# Designing a minibinder against a metal-binding protein

Target metal-binding protein: MTHMTRRRLLVSATSLFGMMPFAAAAQDSAPTIHVVKDRNCGCCAAWVEILRNAGFTVTTEASMGTLLIRHKLENGIPQAMHSCHTGEVAGYMIEGHVPPADIRRLLAEHPDAIGLAVPDMPYGSPGMGPEYQREAYDVFLMRKDGSTDVFSRYEAA

Starting binder: HYYYYDFFDNGYSASLFYALRRAYRRGLSLEEAARRYERAFGRDLDRFYRAARFFREYGYRRYFRQ

The predicted pose of the binder on its target:
Amino acid sequence: MTHMTRRRLLVSATSLFGMMPFAAAAQDSAPTIHVVKDRNCGCCAAWVEILRNAGFTVTTEASMGTLLIRHKLENGIPQAMHSCHTGEVAGYMIEGHVPPADIRRLLAEHPDAIGLAVPDMPYGSPGMGPEYQREAYDVFLMRKDGSTDVFSRYEAA
Amino acid sequence: HYYYYDFFDNGYSASLFYALRRAYRRGLSLEEAARRYERAFGRDLDRFYRAARFFREYGYRRYFRQ
Repeated sequence: MTHMTRRRLLVSATSLFGMMPFAAAAQDSAPTIHVVKDRNCGCCAAWVEILRNAGFTVTTEASMGTLLIRHKLENGIPQAMHSCHTGEVAGYMIEGHVPPADIRRLLAEHPDAIGLAVPDMPYGSPGMGPEYQREAYDVFLMRKDGSTDVFSRYEAA
Repeated sequence: HYYYYDFFDNGYSASLFYALRRAYRRGLSLEEAARRYERAFGRDLDRFYRAARFFREYGYRRYFRQ
């Protein structure tokens, strides 16, 4: 009695592979991120460049001292969530050194929220020193009532 | 209640303030914070030392209370 069950994998010539000349390029029509930062903030500029290298269009505006803080407060960013720069994309606030992947996830999920924050300047977060020396930090979802939830968690490297 | 306005009015940057606030929240000394963040700030060590003296003068806890 022989129980040879052979699954035959037929490799068929498929005409399903049409030419997709710009499918990968078309995915890069992401909204523009506008970033308000101190004129001379090197880590802010590094974060902007990381976003550009990830395929975002980024514009910048210089703001200083109390004007930058007022901008954060006027947009409902809780004081505990403040960082060195403030971005905006598609109606969401992006406070601090938020990784590009979390911005894309935010835009894909489209939650009813203020936006995302990485409070302060965690070492090894995007634009703030080398990632291989990263300290642990969280990305927070800022809710419209002023509360926050963990959106993503980054372990220490 | 907005003590960080005094920090900025003395010419220190937002990036320095929030780097030091992070270090405080982690329980690092100012000296440990200076070593930790020196690379991220480049050669801006003098601003770091001035900020450290500023925090001691104004009471470190008042700037970083939750």

All structures and outcomes here are computational predictions, judged at the binding interface rather than measured.

## Trial 1: A to S at position 14, R to I at position 21

Against the target, the S14/I21 form is predicted to perform worse than the template, meaning the best design so far, here the starting binder.

Both positions lie in binder helix 2. R21 forms a salt bridge with target D120 and hydrogen-bonds to the backbone of target Q79 and H82. Isoleucine can do neither and makes no lasting contact. S14 adds a hydrogen bond to target C84's backbone, and the binder shifts. Losing arginine probably outweighs that gain, though the mutations are not tested separately. Neither is kept.

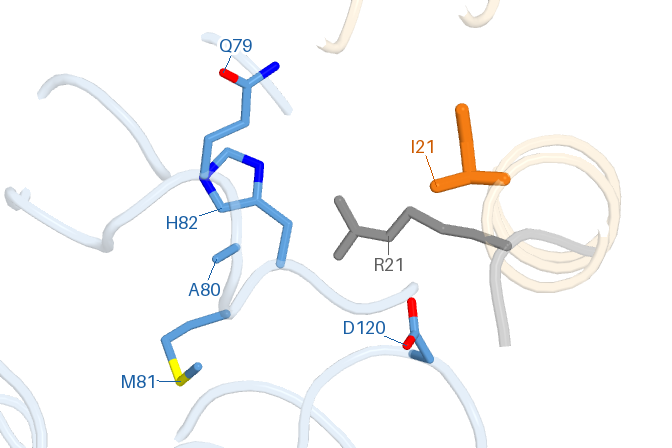
R to I at position 21, with the old side chain gray, the new one orange, and target residues including Q79, H82 and D120 blue. The close-ups each come from a single predicted structure, whose polar contacts are dashed; some don't hold up in repeat predictions, and the text doesn't count them.

## Trial 2: F to W at position 8, R to I at position 36

Basically, the W8/I36 pair leaves predicted binding where it was, so the template stays.

In helix 1, F8 rests against target G65 and I69, while the larger tryptophan touches only G65. In helix 3, isoleucine meets target Y123 as arginine does, suggesting that this contact needs no charge.

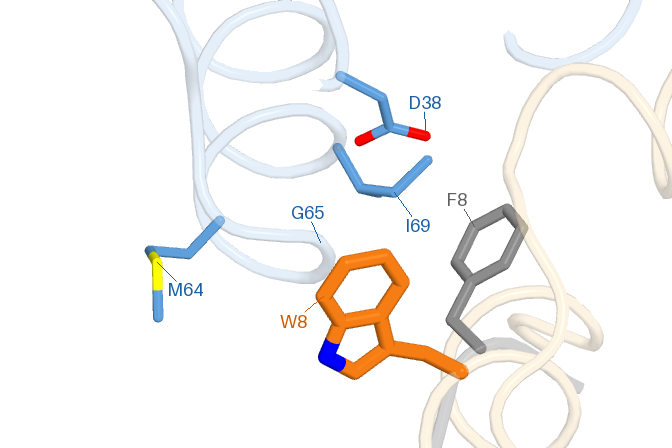
F to W at position 8, near target G65 and I69.

## Trial 3: H to L at position 1, R to K at position 21

The L1/K21 variant's affinity is estimated to be close to the template's, and it is not adopted.

The binder's first residue has no stable contact in either form. K21 gives up arginine's hydrogen bonds to the target backbone but preserves the salt bridge with target D120. Compared with isoleucine, this suggests that positive charge is the more important feature.

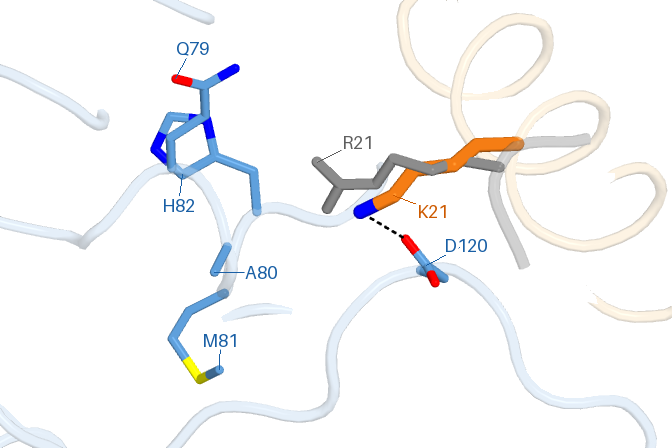
R to K at position 21, near target Q79, H82 and D120.

## Trial 4: S to Y at position 13, A to I at position 14

For the Y13/I14 variant, we'd expect binding on par with the template's.

Binder loop residue S13 only grazes target D38, whereas tyrosine lies against target N40 and hydrogen-bonds to it. I14 trades alanine's backbone hydrogen bond with target D38 for packing against target D38, L68 and I69. The added bulk brings no clear benefit, and neither mutation is kept.

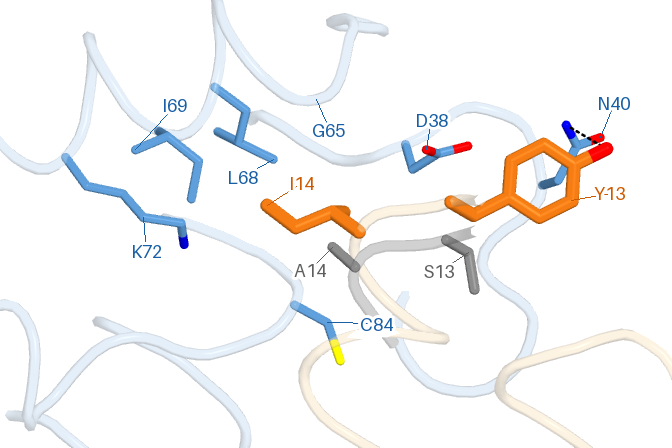
S to Y at position 13 and A to I at position 14, near target D38, N40, L68 and I69.

## Trial 5: E to V at position 32

The V32 form is predicted to perform better against the target, and it becomes the template.

Neither side chain at this helix 3 position steadily touches the target, so direct contacts do not explain the gain. The effect may be indirect: binder F8 now reaches target T66, and binder R25 packs against target D120.

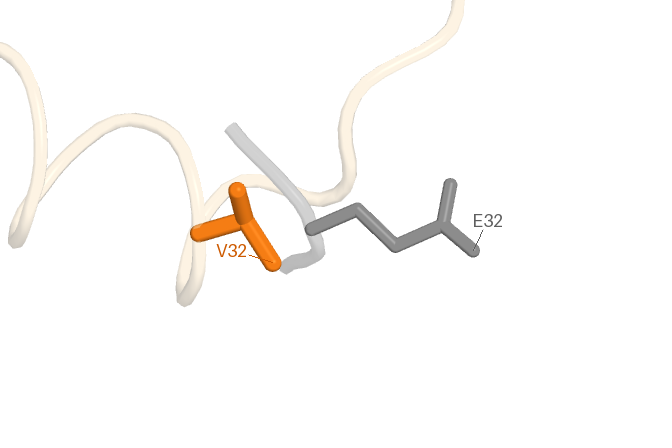
E to V at position 32, with no target residue close enough to draw.

## Trial 6: R to Y at position 22

Tyrosine here pushes modelled binding downward and is discarded.

In helix 2, R22 forms a salt bridge with target E135. Tyrosine substitutes a hydrogen bond and adds contact with target M121. Binder R26 also loses its salt bridge to E135, so the cost may come from depriving that acidic residue of both partners.

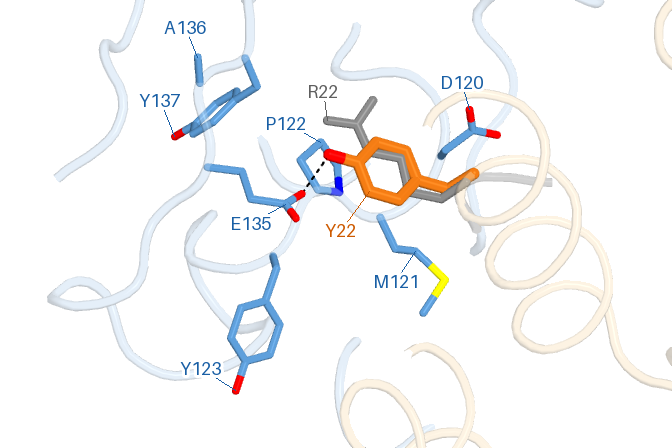
R to Y at position 22, near target D120, M121, P122 and E135.

## Trial 7: R to A at position 65

The A65 variant's estimated affinity is close to that of the template, which stays.

Neither residue holds a target contact from this loop near the binder's end, consistent with the long, charged side chain being dispensable.

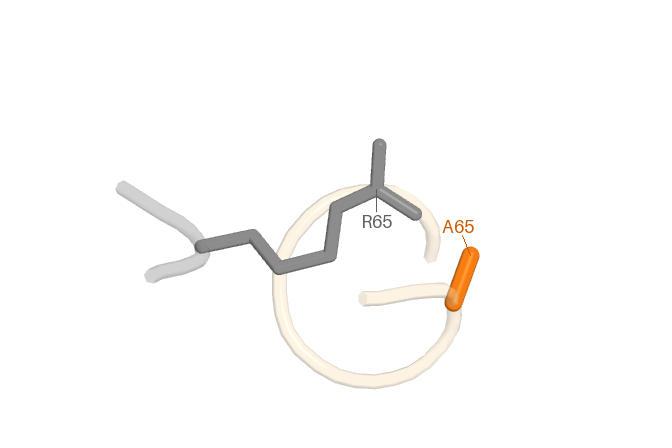
R to A at position 65, with the old binder overlaid on the new pose and no target residue near enough to draw.

## Trial 8: F to N at position 41

For the N41 variant, we'd expect stronger binding than the template's.

In helix 3, F41 has no consistent partner on the target. Asparagine nestles against target G42 and C43 and hydrogen-bonds to their backbone. A small amide can satisfy polar backbone groups that a phenyl ring cannot, which plausibly explains the gain. N41 joins V32 in the template.

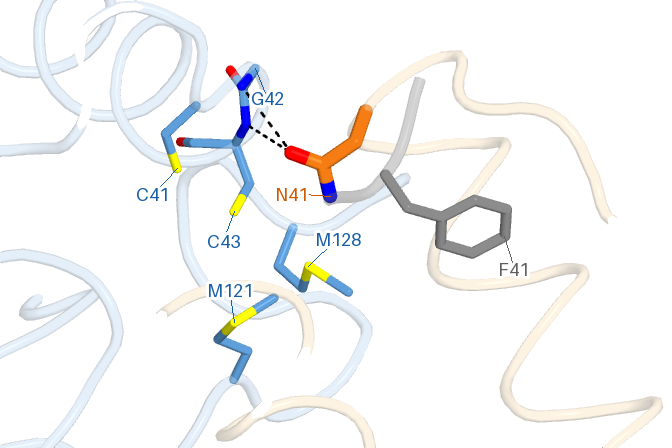
F to N at position 41, near target G42 and C43, with the old binder overlaid on the new pose.

## Trial 9: R to S at position 22

Against the target, the S22 form is predicted to perform on a par with the template, so arginine stays.

Serine still touches target D120 but loses target P122, E135 and A136. Meanwhile, binder Y18 and A19 gain contact with target M121, and binder R26 with E135. R22 therefore looks replaceable, and tyrosine's earlier penalty may reflect its bulk disturbing R26.

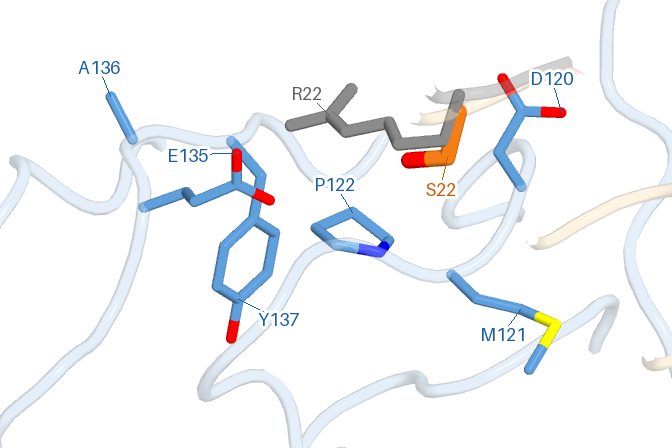
R to S at position 22, near target D120, P122, E135 and A136.

## Trial 10: Y to K at position 63

Lysine here does essentially nothing to computed binding and is not kept.

In helix 5, Y63 hydrogen-bonds to target Q79's backbone, while lysine finds no steady partner. That bond apparently contributes little.

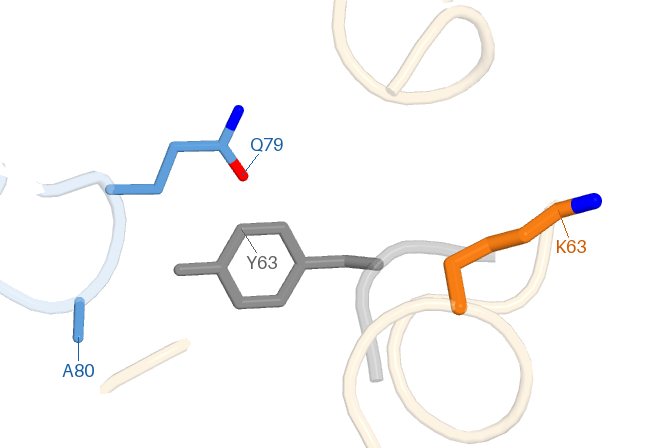
Y to K at position 63, near target Q79 and A80.

## Trial 11: Y to F at position 18, Y to R at position 58

The F18/R58 variant's affinity is estimated to be higher than the template's, and both mutations are carried forward.

In helix 2, removing Y18's hydroxyl costs a hydrogen bond to target H82, but the ring stays against target H82 and S83 and now meets I69. Binder Y2 and Y3 also gain contacts with target Q79. Position 58, in helix 4, engages the target in neither form. A less polar ring may suit target I69, but neither mutation can take sole credit.

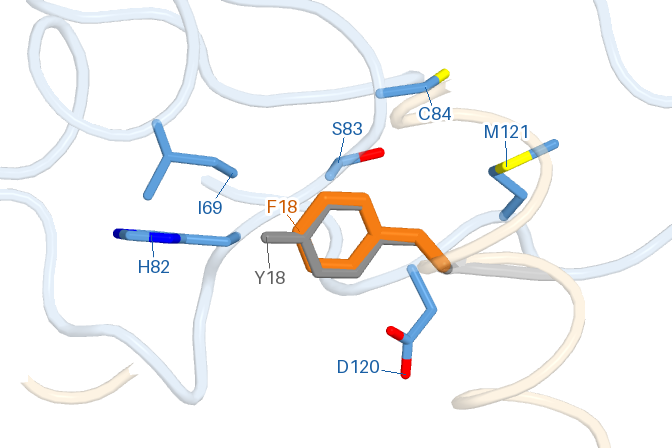
Y to F at position 18, near target I69, H82 and S83.

## Trial 12: A to L at position 40

For the L40 variant, we'd expect weaker binding than the template's, so alanine stays.

Both side chains touch target M128 from helix 3, but with leucine, neighbouring binder N41 loses its packing against target C43. The larger residue may crowd this part of the interface.

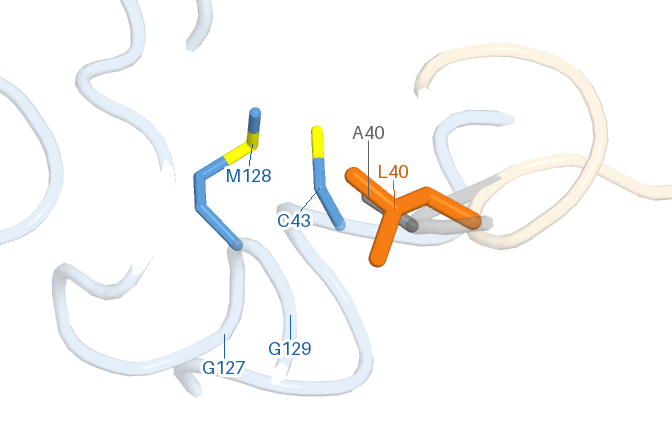
A to L at position 40, near target C43 and M128.

## Trial 13: Y to D at position 2, R to N at position 21

The D2/N21 form is predicted to perform worse than the template and is set aside.

In the binder's opening loop, D2 loses Y2's backbone hydrogen bond to target Q79. The short, neutral N21 hydrogen-bonds to target D120 but loses the salt bridge and the bonds to the backbone of target Q79, A80 and H82. This again fits a preference for positive charge, although D2 may share the blame.

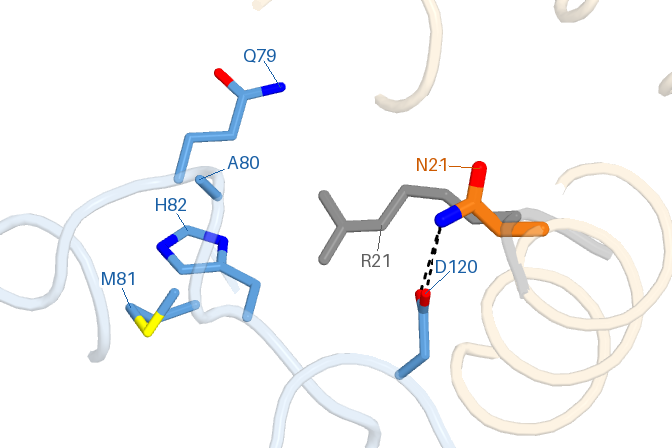
R to N at position 21, near target Q79, A80, H82 and D120.

## Trial 14: F to L at position 18, A to S at position 40

The L18/S40 pair pushes predicted binding sharply downward and is discarded.

L18 touches target S83 and C84 but loses the ring's contacts with target I69 and H82. S40 keeps target M128 and adds a hydrogen bond to target G129's backbone. Binder A19 and R21 also lose packing, suggesting that helix 2 sits less well without the ring, though serine's share is unknown.

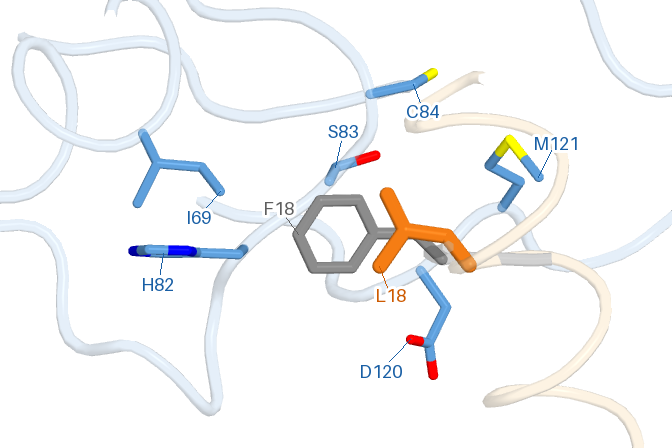
F to L at position 18, near target I69, H82, S83 and C84.

## Trial 15: F to I at position 8, R to S at position 39

The I8/S39 variant's estimated affinity is lower than that of the template, which stays.

I8 loses target I69. In helix 3, S39 gains a hydrogen bond to target Y123 but lacks arginine's reach to target P130. W8 also lost I69 without a clear penalty, so the cause may lie at position 39, or in binder Y2 and Y3 losing contact with target Q79.

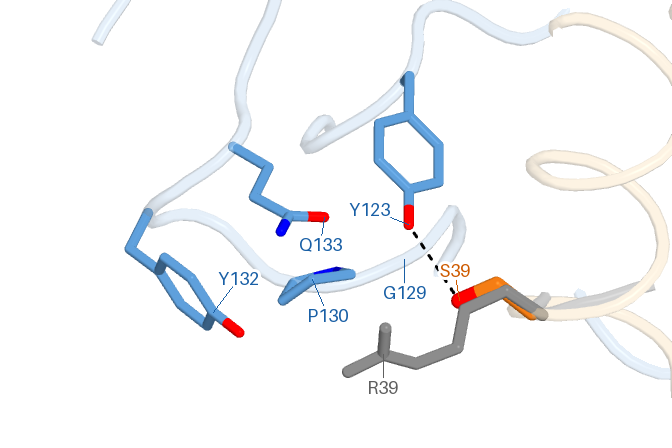
R to S at position 39, near target Y123 and P130.

## Trial 16: S to V at position 15

For the V15 variant, we'd expect binding much like the template's, and it is not adopted.

In helix 2, serine touches target M121, and valine extends this to target C41 and C84. However, binder Y2 and Y3 lose contacts, perhaps cancelling the extra nonpolar packing.

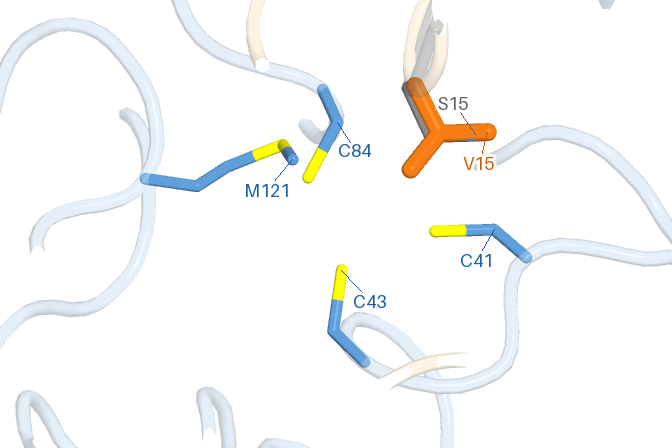
S to V at position 15, near target C41, C84 and M121.

## Trial 17: F to S at position 18, R to Y at position 26

Against the target, the S18/Y26 form is predicted to perform worse than the template.

The small S18 touches target D120 and M121 instead of I69, H82 and S83. Further along helix 2, neutral Y26 loses arginine's salt bridge with target E135. Either loss could account for the decline, and neither mutation is kept.

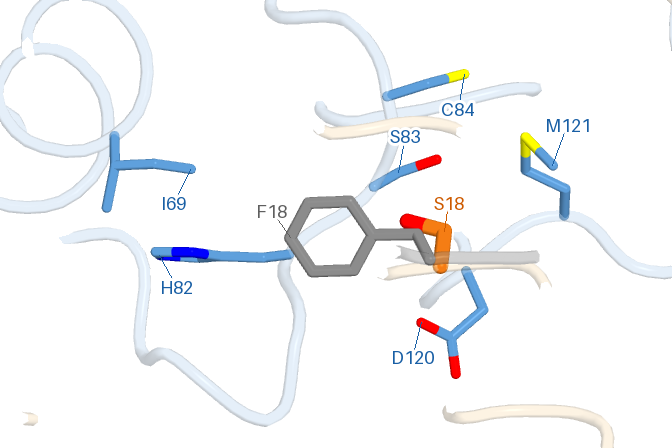
F to S at position 18, near target I69, H82, S83, D120 and M121.

## The final design

The best design combines E to V at position 32, F to N at position 41, Y to F at position 18 and Y to R at position 58. Its predicted binding is far better than the starting binder's.

Final sequence: HYYYYDFFDNGYSASLFFALRRAYRRGLSLEVAARRYERANGRDLDRFYRAARFFRERGYRRYFRQ

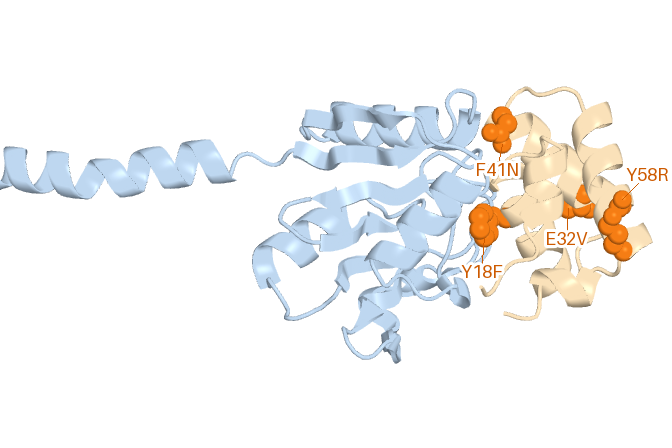
The final complex, with the target pale blue, the binder pale orange and the mutated side chains as orange spheres.

## What this target wants from a binder

On binder helix 2, the predictions favor an aromatic ring at position 18, with phenylalanine meeting target I69, H82 and S83, and a long, positive side chain at position 21 facing target D120. They also appear to favor keeping binder R26 paired with target E135, while position 22 accepts arginine or serine.

On helix 3, they favor asparagine at position 41 for the backbone of target G42 and C43, with a small alanine at position 40 against target M128. Valine at position 32 helps without direct contact.

The predictions discourage leucine at position 40 and tyrosine at position 22. Less certainly, since the evidence comes from paired mutations, they discourage removing the ring at position 18, neutralizing position 21 or shortening position 39. New contacts seem worthwhile only when the main existing ones survive.